Scientist: The target is a nucleotidyltransferase from the bacterial candidate phyla.

Target sequence: MNNALESITDDFNKALNRLSEALELAPTRIHKDATIQRFEFCFELSWKTIKLFLNNQGIECKSPRDCFRRAADYGLIDNPARWFDFLDARNLIAHTYNIKTADKIYKKAAIFRKNAQKLLNELKEQ

Starting nanobody, numbered sequentially along the chain: QVQLVESGGGVVQPGRSLRLSCAASGSGFSIIVMGWYRQAPGKQRELVASILSKDGYKNYADSVKGRFTISRDNSKNTMYLQMNSLKPEDTAVYYCYANARREGSTSLKSIRSYWGQGTQVTVSS

Predicted structure:
């Protein structure tokens, strides 16, 4: 049971480290693009890790928004509204990518990194 | 500590109904989720249905959707599983479970899983 959760949690940790590295670079266009790509990947791992964690507790969630709501109800995260904002930023990548939206996403990625680290720490305390 | 006691299992013919009950007792805890798992001989235990305490959000395994209904009576601190249109493949030991948080803590470590002893459901002609 915990091998799958350990594996995806490890992948999430690695993705978060790569995002953190990109965020520490000077905010050139190339570095922002790299940060946004790493944010997208790390975001996908974050909600899939939540999904697997909740599933192990007998709670099924079917979408990122649903998983964040159930995670907050369970006590895994403390503010689902912030995670809904991260989802909106992720969706901008898929729908409307331009310099203005890229800068918005870049700013959200920095906030996401902090919240994702908190989530990762909660998962490791198990 | 939380104690869970199941009842309502039995032997029934295909197409018939059973209602399982799970009474929860104990103090110093807040139940986050309750539900039912089942385990057939030679198979892994699988989730059947669950219900969250906060808003009554329900989950069902695909194999039981439309046939089983989970509910909770907060006044009796009892959860129910109404099992209609029973099939031979529903034959299993059904276990009540709950995840509960100790009052006064917000850590994930304060959440513990509790299990009943199980009740046998046999669907056979």

All structures and binding outcomes here come from computation, not measurement.

The first mutant is V33N/N59R/I111W. In the nanobody, V33 of CDR1 rests against target I59, N59 of CDR2 touches target E60 and hydrogen-bonds to its backbone, and I111 of CDR3 contacts target Y74. How does it fare?

Colleague: It underperforms badly in silico, with no reliable binding pose. Asparagine makes a hydrophobic contact polar, while arginine and tryptophan need more room, so any of them could be responsible. The starting design remains the baseline.

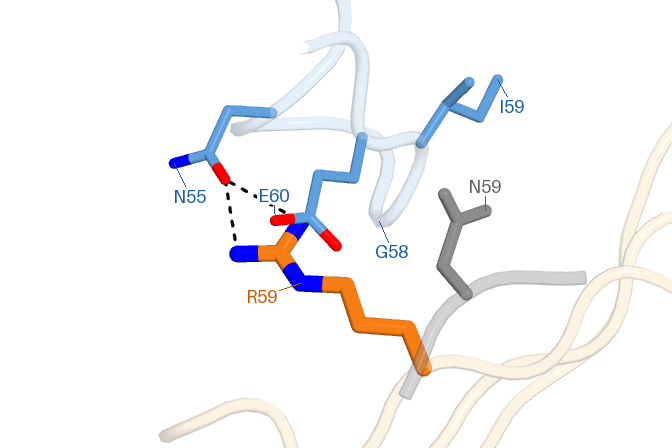
N59R is shown near target G58, I59 and E60, with the old side chain gray, the new one orange and target residues blue. In every panel, a dashed line is a polar contact in that particular model; the text follows the consensus of the predictions, so the two can differ.

Scientist: What about I32L/N99D/S113K? I32 in CDR1 lies against target Y74. In CDR3, N99 hydrogen-bonds to target Q57 and Y74, and S113 has no lasting contact.

Colleague: That is a better predicted binder and becomes the baseline. L32 keeps the Y74 contact, D99 both touches and hydrogen-bonds to Y74, and K113 reaches Q57 with a hydrogen bond. Binder V33 also meets Y74, although binder K54 loses its salt bridge to target D73. Sharing Y74 and Q57 between a short hydrogen-bond acceptor and a long donor may help, but no mutation can be credited alone.

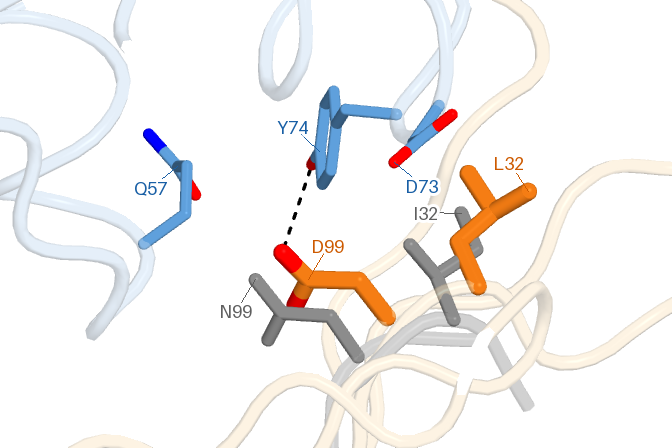
N99D and I32L are shown with target Q57, D73 and Y74.

Scientist: Next is Y57H/T106N/S107N. Y57 in CDR2 leans on target R70 and hydrogen-bonds to the E60 backbone. T106 and S107 in CDR3 only graze target G75 and E122, respectively.

Colleague: The predicted effect is neutral, so the baseline stays. H57 keeps the R70 contact without the backbone bond, both asparagines just brush G75, and binder K54 regains its salt bridge. Histidine may preserve enough of a flat ring to lie against arginine.

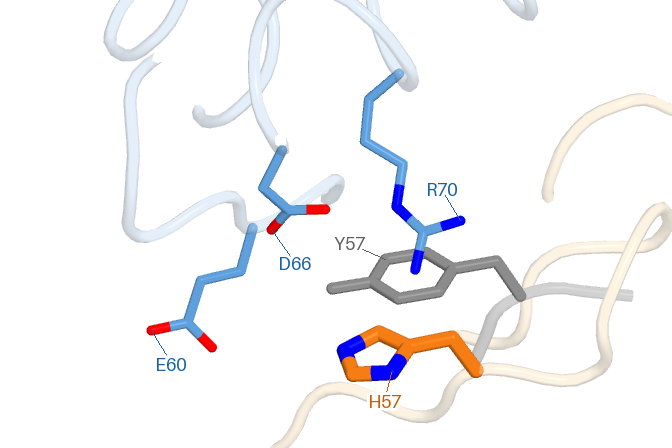
Y57H is shown with target E60, D66 and R70.

Scientist: And V33E/K54L/Y57L? V33 now touches target I59 and Y74, K54 in CDR2 lies along target D73, and Y57 has its R70 and E60 contacts.

Colleague: This is a much poorer predicted binder, with no dependable pose, and it is dropped. Burying glutamate against hydrophobic side chains is probably costly. The leucines also remove a positive charge beside D73 and a ring beside R70, so the cause is ambiguous.

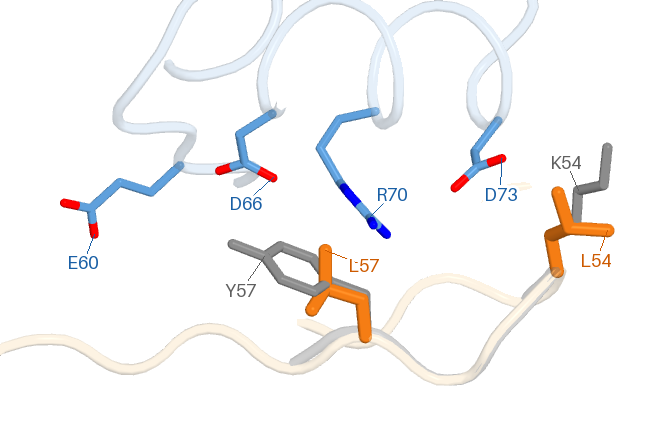
Y57L and K54L are overlaid on the baseline pose, near target E60, D66, R70 and D73.

Scientist: What does D55S do alone? D55 in CDR2 forms a salt bridge with target R70 and sits close to target D73.

Colleague: It outperforms the baseline in silico and is carried forward. S55 hydrogen-bonds to D73, and binder L52 gains contact with Y74, while binder Y57 loses its backbone bond. Replacing repulsion between neighboring carboxylates with a hydrogen bond apparently outweighs losing the salt bridge.

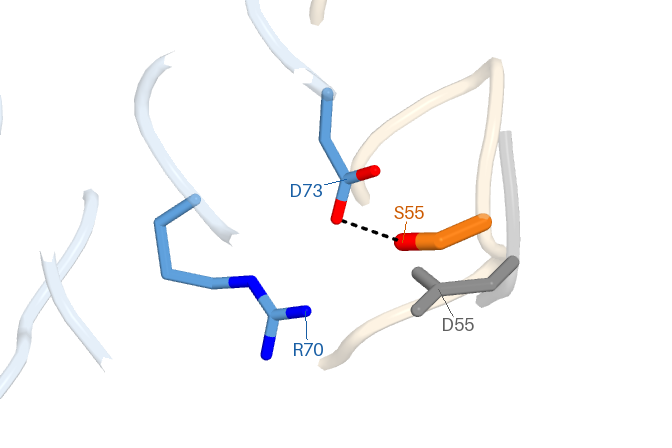
D55S is shown with target R70 and D73.

Scientist: Consider Y57H/D99P/S107T. Y57 rests on target R70, D99 touches and hydrogen-bonds to target Y74, and S107 skims target E122 and E125.

Colleague: The predicted effect is strongly negative, and the baseline holds. H57 still meets R70 and T107 grazes E122, but P99 touches Y74 without a hydrogen bond. Since Y57H appeared in a neutral mutant, proline is the likelier suspect: it removes the carboxylate and constrains the start of CDR3. This mutant doesn't isolate it, though.

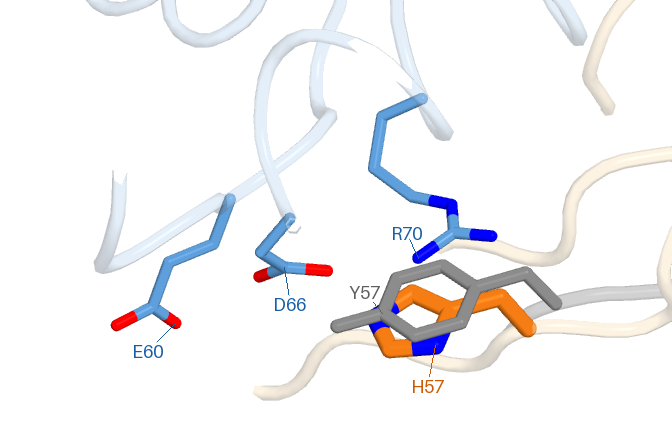
Y57H appears beside target E60, D66 and R70.

Scientist: How about L32Y, where the leucine sits against target Y74?

Colleague: It underperforms by a wide margin in silico, so leucine stays. Y32 still touches Y74, but other contacts disappear: binder V33 with target I59, binder L52 with Y74, and the backbone hydrogen bond from binder L108 to target Q126. The larger ring may displace its neighbors from their positions on the target.

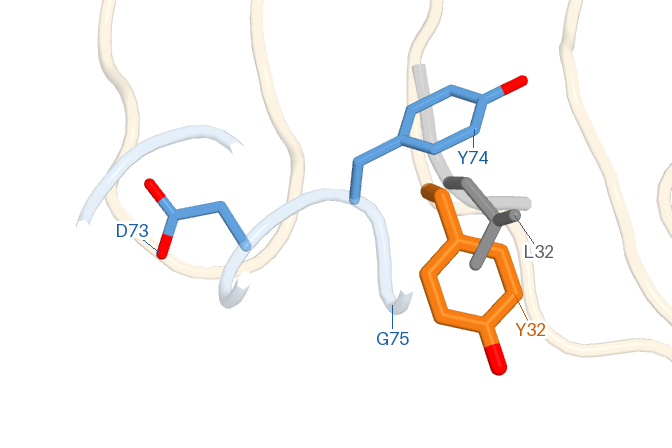
L32Y is shown with target D73, Y74 and G75.

Scientist: Then L32H/K54G/S107L? L32 contacts target Y74, K54 contacts target D73, and S107 lightly brushes target E122 and E125.

Colleague: Predicted binding is far poorer, no convincing pose emerges, and nothing is kept. Histidine puts another ring at position 32, glycine removes the side chain beside D73, and leucine brings a hydrophobic group near glutamates. Their effects can't be separated.

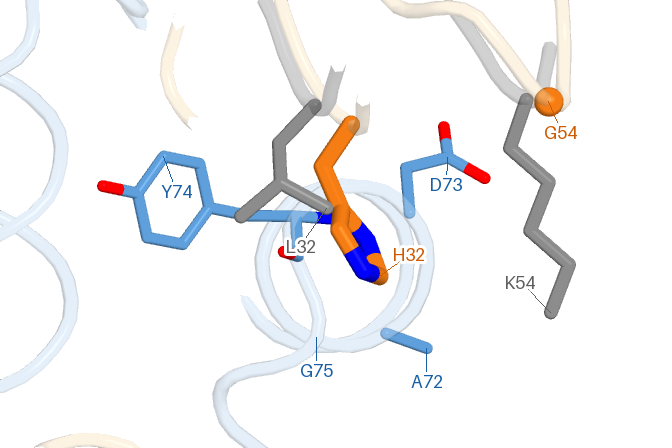
L32H and K54G are shown near target A72, D73, Y74 and G75.

Scientist: What happens with L32F/S55R/N59S? L32 lies on target Y74, S55 hydrogen-bonds to target D73, and binder N59 touches target I59 while bonding to the E60 backbone.

Colleague: The predicted effect is heavily negative, without a trustworthy pose, so the baseline is unchanged. Phenylalanine may crowd position 32 as tyrosine seems to. Arginine could also be repelled by target R70, and serine may be too short to reach the E60 backbone.

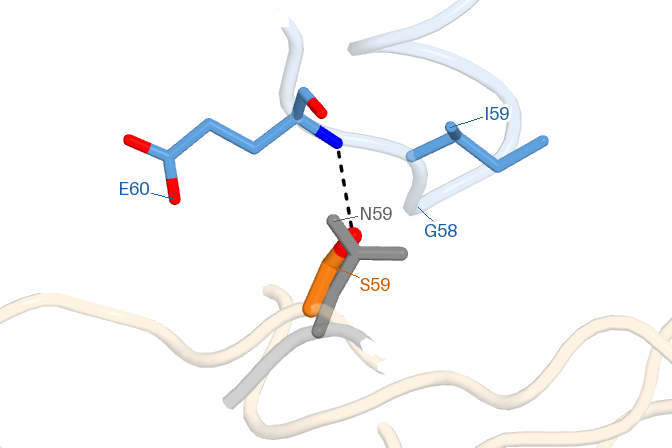
N59S is shown with target G58, I59 and E60.

Scientist: Take K113P. In the current baseline, that lysine makes only slight contact with target Q57.

Colleague: It is a far poorer predicted binder and is set aside. P113 makes no persistent contact, and backbone hydrogen bonds vanish between binder Y97 and target Q57 and between binder L108 and target Q126. The lysine's light touch hardly explains so large a loss. Proline, which restricts the backbone and lacks an amide hydrogen, probably distorts CDR3.

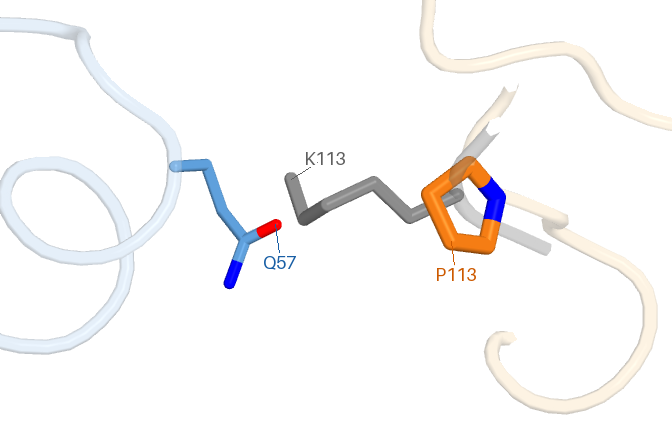
K113P is shown with target Q57.

Scientist: And L52R? L52 in CDR2 nestles among target I59, D73 and Y74.

Colleague: In silico it underperforms severely, with no credible pose, and is discarded. Arginine might seem a partner for D73, but it would have to fit a long, charged side chain into a partly hydrophobic site close to target R70. That likely costs more than a salt bridge could return.

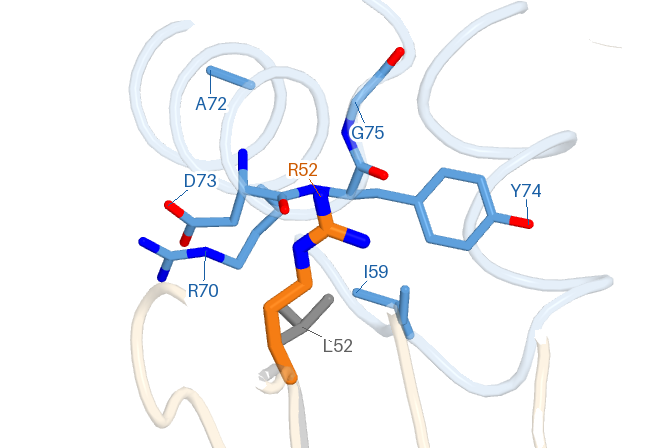
L52R is overlaid on the baseline pose, near target I59, R70, D73 and Y74.

Scientist: Now L52I/S107T/I111V. L52 has those same contacts, S107 grazes target E122 and E125, and I111 rests against target Y74.

Colleague: The predicted effect is positive, making this the new baseline. I52 retains I59 and D73 but leaves Y74, V111 only brushes Y74, and T107 skims E122. Binder S55 now also presses against D73, and binder L108 gains Y74 while giving up packing against E122 and Q126. These modest changes of shape may let the loops settle better, though the contacts don't reveal which matters.

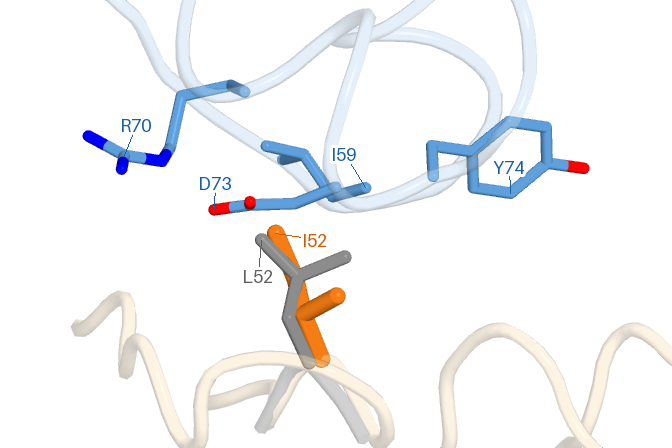
L52I is shown with target I59, R70, D73 and Y74.

Scientist: What of I52N/S55Y/D99I? I52 touches target I59 and D73. S55 and D99 lie against target D73 and Y74, respectively, each making a hydrogen bond.

Colleague: This mutant greatly underperforms in silico and has no reliable pose, so the baseline stands. Position 52 loses its hydrophobic character, position 55 becomes bulky, and position 99 can no longer hydrogen-bond through its side chain. Each is a plausible cause.

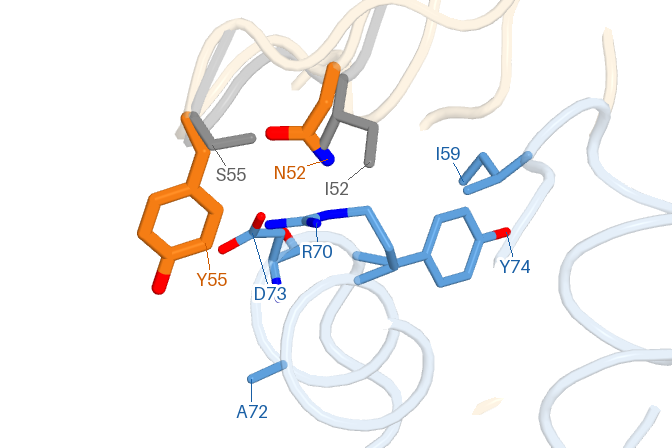
I52N and S55Y are overlaid on the baseline pose, near target I59, R70, D73 and Y74.

Scientist: How does V33M/I52K/S55N compare? V33 contacts target I59 and Y74, I52 contacts I59 and D73, and S55 hydrogen-bonds to D73.

Colleague: It is a much poorer predicted binder, lacks a settled pose, and isn't retained. Lysine at 52 probably meets the same difficulty as arginine, although the larger methionine and asparagine could also crowd the interface.

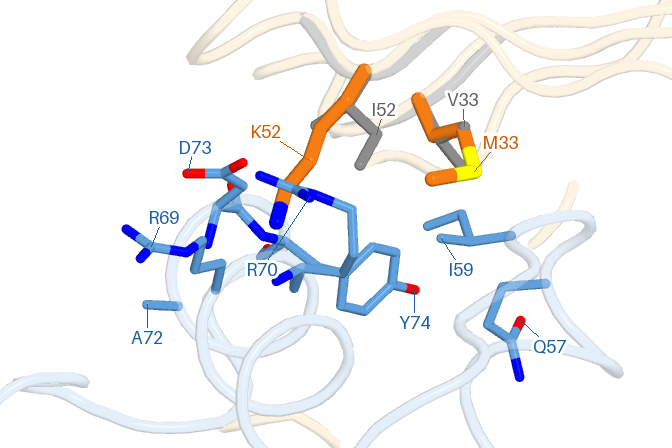
I52K and V33M are overlaid on the baseline pose, near target Q57, I59, R70, D73 and Y74.

Scientist: And S50Y/K54Y/D99M? S50 in CDR2 hydrogen-bonds to the backbone of target G58, K54 lies along target D73, and D99 touches and hydrogen-bonds to target Y74.

Colleague: The predicted effect is sharply negative, with no dependable pose, and the baseline stays. Tyrosine may not fit where serine approaches the target backbone so closely. Losing the charge at 54 or the hydrogen bond at 99 could contribute too.

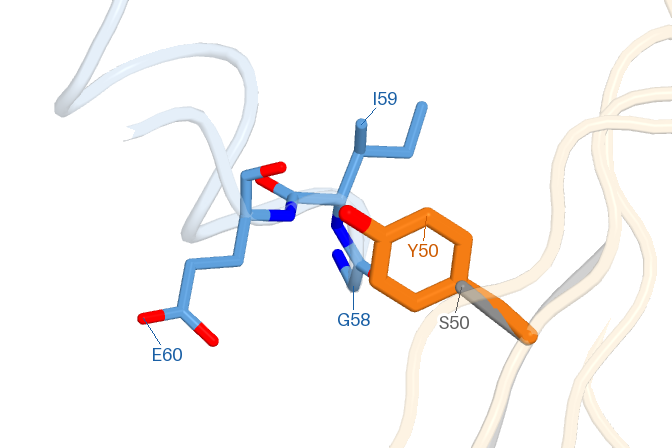
S50Y is overlaid on the baseline pose, near target G58, I59 and E60.

Scientist: Which design comes out best overall?

Colleague: The one carrying I32L/L52I/D55S/N99D/S107T/I111V/S113K. It is a far better predicted binder than the start, with a confidently modelled interface.

Its sequence is: QVQLVESGGGVVQPGRSLRLSCAASGSGFSILVMGWYRQAPGKQRELVASIISKSGYKNYADSVKGRFTISRDNSKNTMYLQMNSLKPEDTAVYYCYADARREGSTTLKSVRKYWGQGTQVTVSS

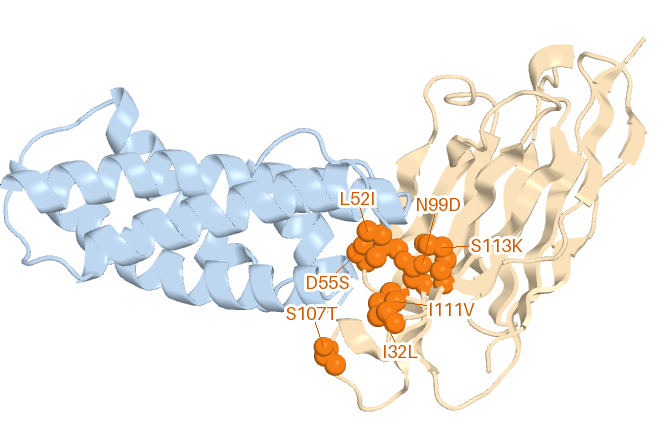
The whole final complex shows the target in pale blue, the binder in pale orange, and side chains that differ from the start as orange spheres.

Scientist: So what does this target want from a binder?

Colleague: The predictions favor compact aliphatic side chains around target I59 and Y74, supplied by binder L32, V33 and I52, with L108 covering target F53, Y74 and L76. Beside target D73 they favor a small, neutral hydrogen-bond donor at 55, even at the price of a salt bridge.

The best design also keeps binder K54 along D73 and a ring at 57 against R70. Polar residues complete the interface: S50 and N59 bond to the backbone of the target's G58–E60 loop, D99 to Y74, and Y97 and K113 to Q57. Support for these is less direct, since most were changed only in combination, if at all.

The clearest things to avoid, according to the predictions, are tyrosine at 32, aspartate at 55, arginine at 52 and proline at 113. The combined mutants also suggest caution with other rings at 32, polar or charged residues at 33 and 52, bulk at 50 and 55, and anything that removes the hydrogen bond at 99.